Substitutions in a nanobody against a Gp49 family protein

Our target is a Gp49 family protein from Endozoicomonadaceae, possibly a single domain of it: MGEQIDFDHEHIKKLIKSEKYIFHGMTTICILTLGFGHRLVGQGHCLSQHRYDKQIGKDAARADAMSQLYAKESYRLQYRPPVV

Our starting binder is this nanobody, numbered sequentially like the target: QVKLQQSGGGLVQPGGSLRLSCAASESISSINFLGWYRQAPGNQRELVATILPRGILIYADSVKGRFTISRDNAKNTVYLQMNNLEPGDTAVYYCNLYTFGAGPRDKDYWGQGTQVTVSS

Every structure here is computed, and every change in binding reflects a model's assessment of the interface rather than a measurement.

We begin with Y59→D in CDR2 and F100→L in CDR3. The binder's Y59 makes a backbone hydrogen bond to target Q78, while F100 rests against target H9, K13, M66 and Y70. Once these substitutions are introduced, the predicted binding becomes far weaker, and the model cannot place the binder reliably. Leucine may cover too little of that patch, or the new charge may disturb CDR2. The starting design remains our template, the best design so far and the one we build on.

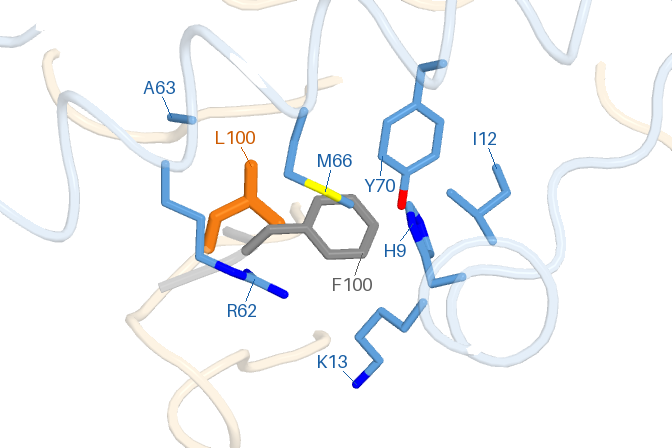
F100→L near target H9, K13, M66 and Y70, with the old side chain in gray, the new one in orange and target residues in blue. These views use one predicted model apiece and draw its polar contacts as dashes; the discussion ignores those that don't recur across predictions.

Next come L52→F in CDR2 and D108→P in CDR3. L52 lies against target S67, Y70 and A71, and D108 only grazes target H9. This variant shows better predicted binding and becomes the template. The binder shifts on the target, and F52 meets target F7, Y70, S74 and L77, while P108 makes no lasting contact. Binder F33 trades target M66 for F7 and H9, and binder I31 trades target D59 and A60 for S67. A larger aromatic side chain plausibly suits this mostly hydrophobic patch, although proline may also contribute by stiffening CDR3.

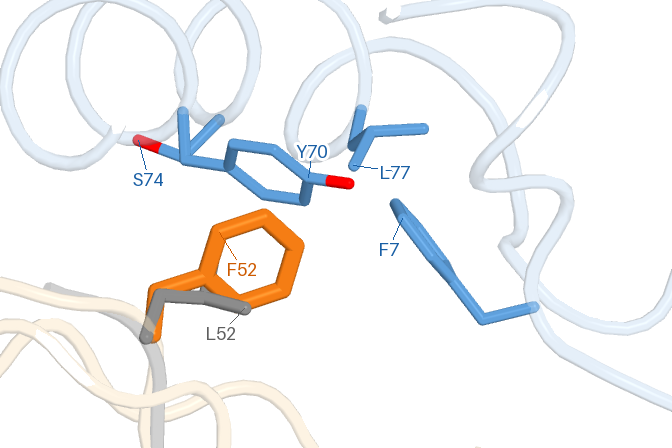
L52→F beside target F7, Y70, S74 and L77, with the old binder laid onto the new pose.

Now we try F100→S and R105→H. In the shifted pose, F100 sits against target A63, M66 and Y70 and hydrogen-bonds through its backbone to target R62. R105 forms a salt bridge with target D59. Introduced into this binder, the pair is a major setback for predicted binding, with no trustworthy pose. Serine gives up the hydrophobic ring and histidine is mostly uncharged, so either could loosen CDR3.

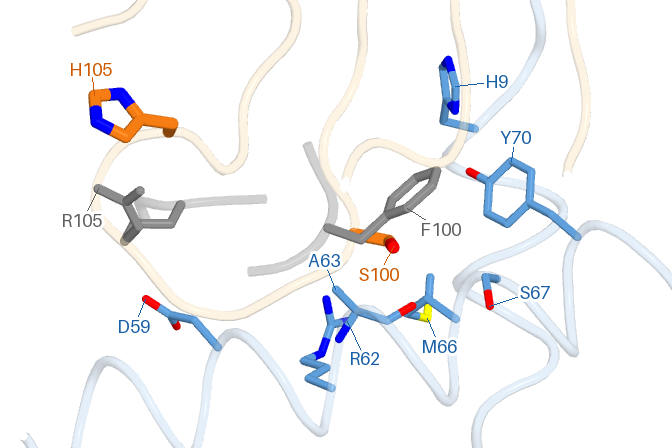
F100→S and R105→H laid onto the earlier pose, near target D59, R62, M66 and Y70.

The following step pairs I31→W in CDR1 with F100→I. I31 touches target A63 and S67, on the same helix that F100 contacts. With both in place, the binder is predicted to be much weaker, and its position is uncertain. Tryptophan may be too bulky so close to the helix, and branched isoleucine may be a poor stand-in for a flat ring.

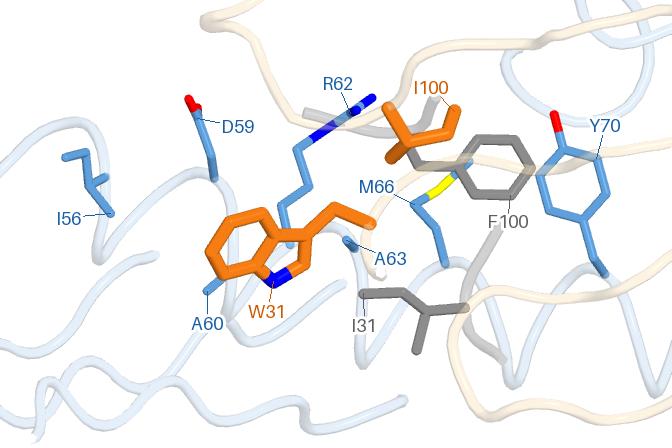
I31→W and F100→I near target D59, A60, A63, M66 and Y70.

Consider Y98→F with F100→Y, which removes a hydroxyl from one ring and adds one to another. Y98 leans on target H9 and hydrogen-bonds to target K13, and F100 has its contacts around target M66. The variant shows much poorer predicted binding and no dependable pose. Phenylalanine cannot make a side-chain hydrogen bond to K13, and a hydroxyl at 100 might be buried without a partner.

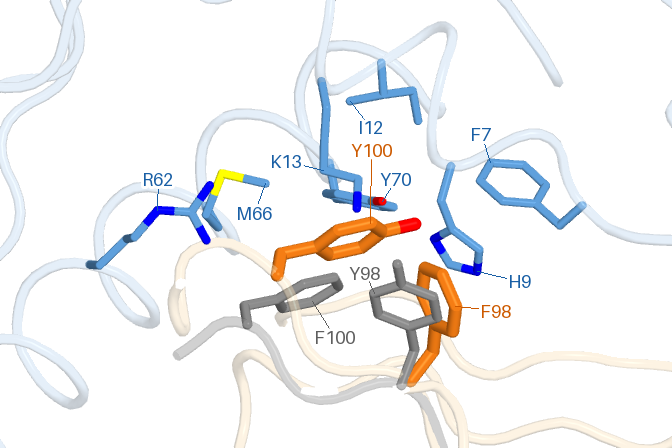
Y98→F and F100→Y laid onto the earlier pose, near target H9, K13, M66 and Y70.

We turn to F33→L in CDR1 and F52→Y. Both phenylalanines contact target F7 and Y70, with F33 also reaching target H9, and F52 target S74 and L77. Together, these substitutions are a large setback for computed binding, and no convincing complex emerges. The new hydroxyl may sit badly among hydrophobic neighbors, or this combination may pack poorly around F7 and Y70.

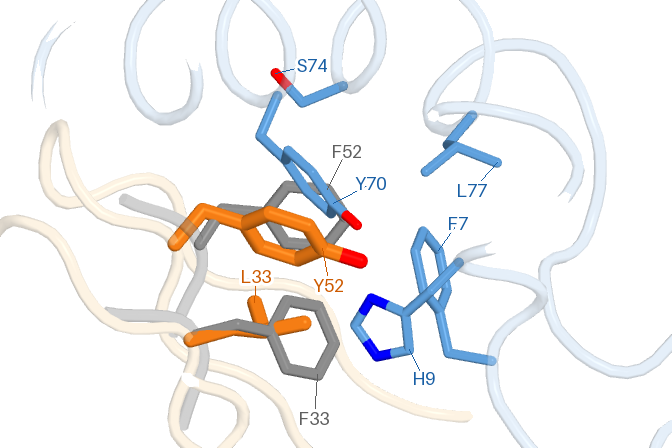
F33→L and F52→Y laid onto the earlier pose, beside target F7, H9, Y70, S74 and L77.

Back in CDR3, we have Y98→H and G101→Y. Y98 engages target H9 and K13, and the backbone of G101 hydrogen-bonds to target R62. Once these are introduced, the modelled binding becomes far weaker, though we do get a pose to inspect. H98 keeps H9 but loses the bond to K13. Y101 keeps the bond to R62 and adds contact with target D59, while binder I56 loses target S74. The shorter histidine probably cannot reach K13, and a ring in place of glycine may strain the loop.

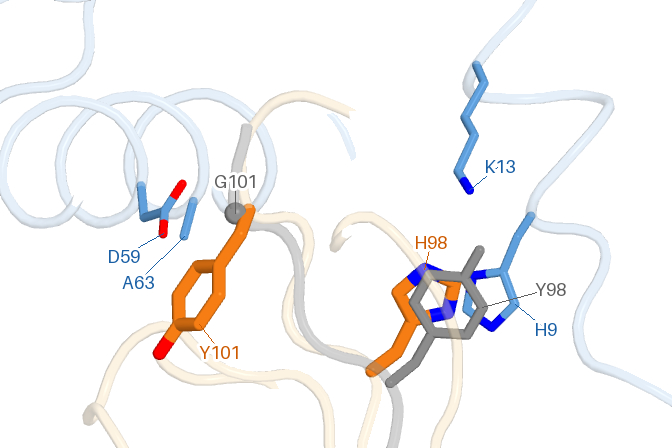
Y98→H and G101→Y near target H9, K13, D59 and A63.

Then we take F52→L, which restores the original leucine, with F100→Y. F52 covers target F7, Y70, S74 and L77, and F100 also borders Y70. This variant shows far poorer predicted binding, without a reliable placement. Altering both rings may undo the aromatic packing around Y70, but we cannot apportion the loss.

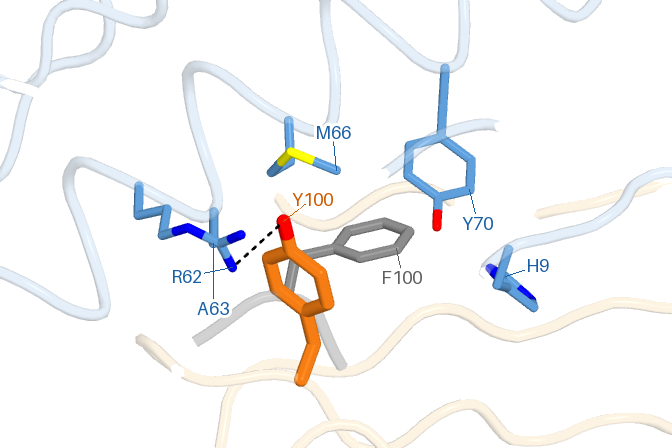
F100→Y near target H9, R62, A63, M66 and Y70.

Our next pair is F100→T and A102→K. F100 lies on target A63, M66 and Y70, and the backbone of A102 hydrogen-bonds to target D59. In this binder, the pair is a severe setback for predicted binding, and the pose is unresolved. Threonine offers little hydrophobic surface. Lysine might seem a good partner for D59, but it also brings positive charge near target K58 and R62.

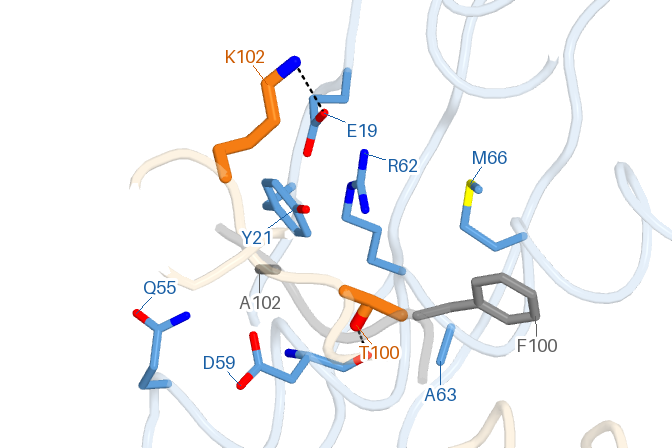
F100→T and A102→K near target Y21, Q55, D59, R62 and M66.

Now F100→L comes with R105→G, replacing the ring against target M66 and the salt bridge to target D59. With these substitutions, the binder is expected to be far weaker, and the model finds no secure pose. Glycine removes the charge and frees the backbone, which could compound any loss of packing at 100.

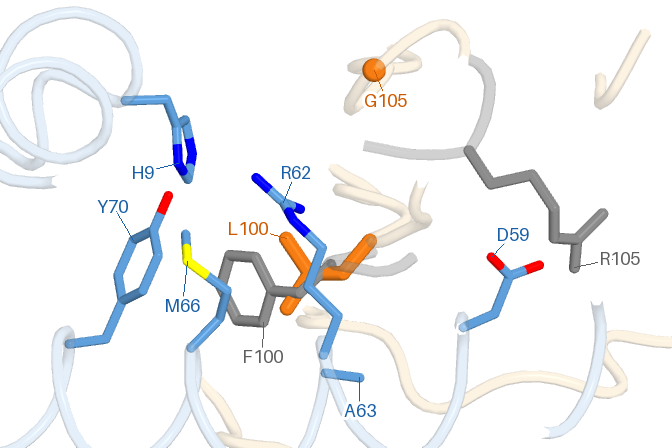
F100→L and R105→G near target D59, R62, M66 and Y70.

We then combine Y59→S with F100→L. In this template, binder Y59 has no persistent contact with the target, whereas F100 touches target R62, A63, M66 and Y70. The variant shows much poorer computed binding, again with an uncertain pose. Because Y59 is off the interface, suspicion falls mainly on losing the phenylalanine, though serine could affect the nanobody's own fold.

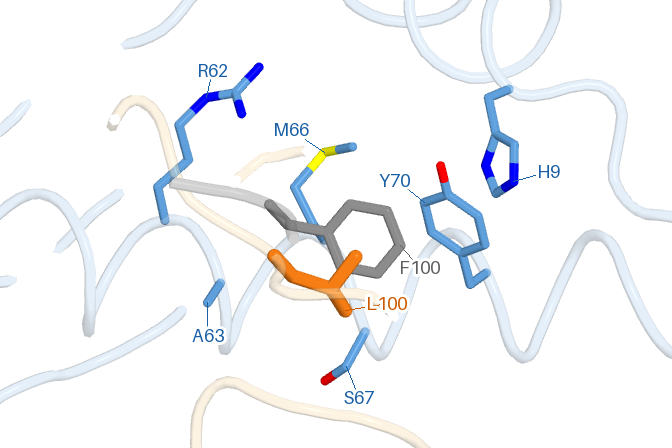
F100→L near target R62, A63, M66, S67 and Y70.

A102→G and R105→K are chemically conservative. Both original residues engage target D59, A102 through its backbone and R105 through a salt bridge. Introduced together, they are a major setback for predicted binding, leaving no credible pose. Keeping the positive charge is not enough in this pair. Lysine lacks arginine's broad hydrogen-bonding tip, and glycine may make the loop too flexible.

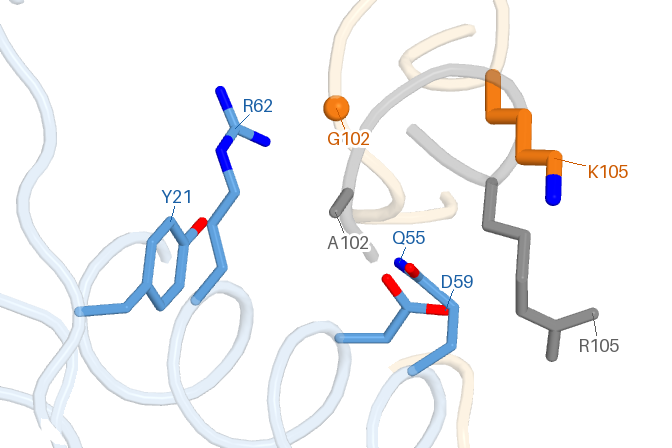
A102→G and R105→K near target Y21, Q55, D59 and R62.

Next we take Y98→N and A102→K. Y98 contacts target H9 and K13, and A102 bonds to target D59. Once both are introduced, the predicted binding becomes much weaker, and the binder has no settled position. Asparagine can hydrogen-bond but lacks tyrosine's reach and ring, and the lysine may again be crowded or repelled.

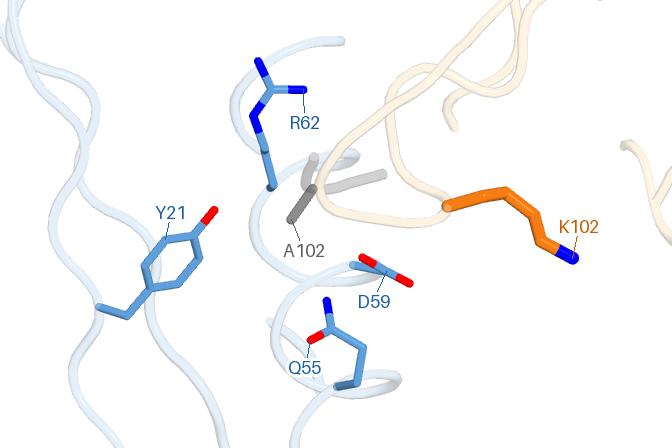
A102→K laid onto the earlier pose, near target Y21, Q55, D59 and R62.

In CDR1, we try I31→R and F33→G. I31 rests on target A63 and S67, and F33 on target F7, H9 and Y70. This variant shows far poorer predicted binding and cannot be placed with confidence. Glycine probably leaves a gap beside the target's aromatic residues, while arginine puts a long, charged chain in a compact hydrophobic contact.

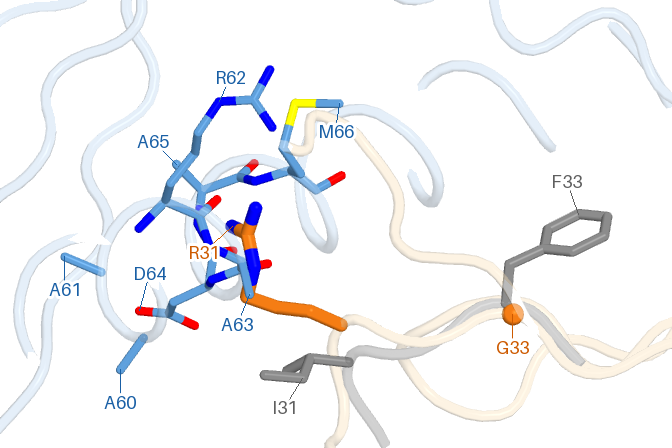
I31→R and F33→G laid onto the earlier pose, near target A60 through M66.

Now F33→L is paired with P53→F in CDR2. F33 touches target F7, H9 and Y70, and P53 touches target S67 and Y70. Introduced into this binder, the pair is a large improvement for predicted binding, and it gives us a new template. L33 keeps F7 and Y70 but lets go of H9, while F53 retains proline's partners. Binder E46 gains target Q4, binder T50 gains target F7, and binder I31 moves from target S67 to D64. Binder R54 loses its salt bridge to D64 and its hydrogen bond to S67.

These contacts alone do not explain so large a gain. Perhaps the ring at 53 covers more of the helix while leucine lets its neighbors settle, but neither substitution is tested alone. Since F33→L also appeared with F52→Y, that earlier loss seems to lie with the tyrosine or with the combination.

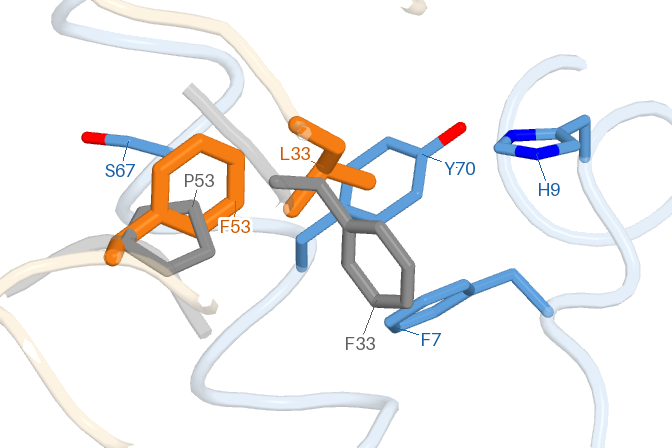
F33→L and P53→F beside target F7, H9, S67 and Y70.

On this template we try T50→Y and R105→Y. T50 contacts target F7, and R105 now hydrogen-bonds to target Q55 as well as forming its salt bridge with target D59. With the tyrosines in place, the binder is predicted to be far weaker, with no reliable pose. Tyrosine cannot supply the positive charge at 105, and it may overfill the space at 50.

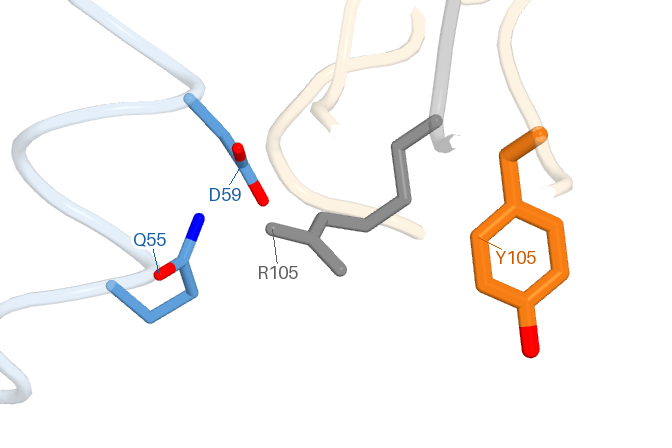
R105→Y near target Q55 and D59.

Here we have T50→S and I58→L in CDR2. T50 sits against target F7, while binder I58 has no consistent target contact. The variant shows much poorer modelled binding. S50 only brushes F7, and binder L47 now contacts that ring. L58 reaches target Q78, but binder F53 loses target Y70. Threonine's methyl group may help seat CDR2 on the aromatic patch, although the leucine could also have moved the loop.

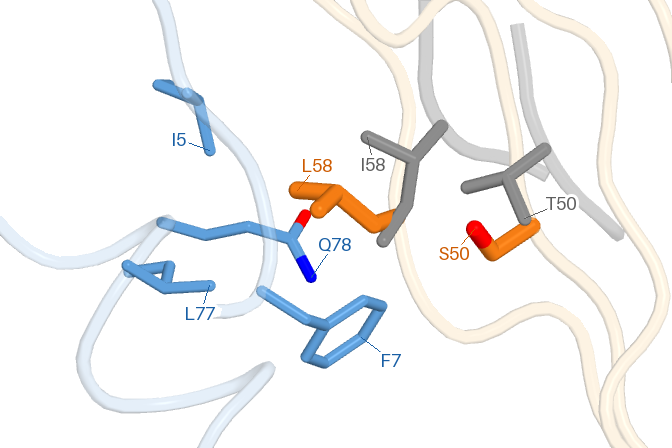
T50→S and I58→L near target I5, F7, L77 and Q78.

We also try I58→Y with G101→W. Binder I58 makes no lasting contact, and the backbone of G101 bonds to target R62. This pair is a large setback for predicted binding, and the pose becomes unreliable. As with tyrosine at 101, a bulky ring may distort a turn that suits glycine, though the change at 58 could contribute.

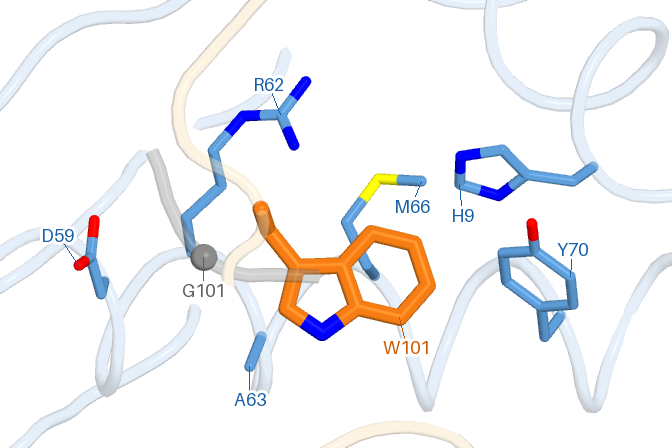
G101→W near target D59, R62, A63, M66 and Y70.

The best design is therefore the template carrying F33→L, L52→F, P53→F and D108→P. It has a confidently modelled interface and far better predicted binding than the start: QVKLQQSGGGLVQPGGSLRLSCAASESISSINLLGWYRQAPGNQRELVATIFFRGILIYADSVKGRFTISRDNAKNTVYLQMNNLEPGDTAVYYCNLYTFGAGPRDKPYWGQGTQVTVSS

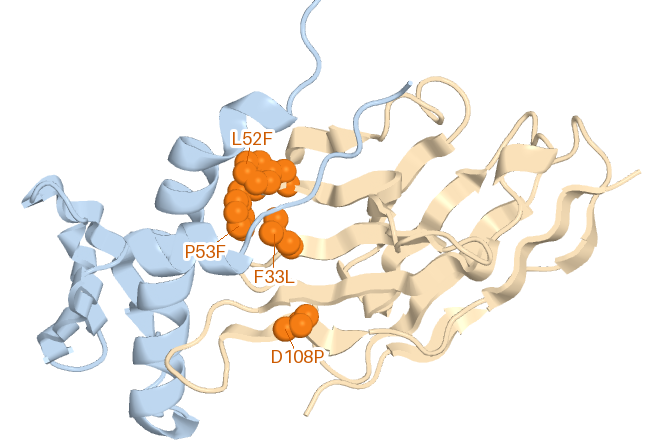
The final complex, with the target in pale blue, the binder in pale orange and side chains that differ from the start as orange spheres.

So what does this target want? The predictions favor hydrophobic cover over target F7 and Y70 and the neighboring helix surface. The binder supplies it with phenylalanines at 52 and 53, leucine at 33, threonine at 50 and a compact isoleucine at 31. They also favor phenylalanine at 100, against target A63, M66 and Y70, since every variant replacing it is predicted to bind far worse.

Around that core, the predictions favor well-placed polar partners: binder Y98 for target H9 and K13, binder R105 for target Q55 and D59, and binder D106, never varied here, for target K13 and R62. Small residues at 101 and 102, glycine and alanine, present the backbone to target R62 and D59.

The predictions disfavor bulk at binder positions 31, 101 and 102, either shrinking or enlarging T50, adding hydroxyls to the rings at 52 and 100, and replacing Y98 or R105, even with close relatives. Every step changes a pair of residues, so each of these preferences is an inference from combinations.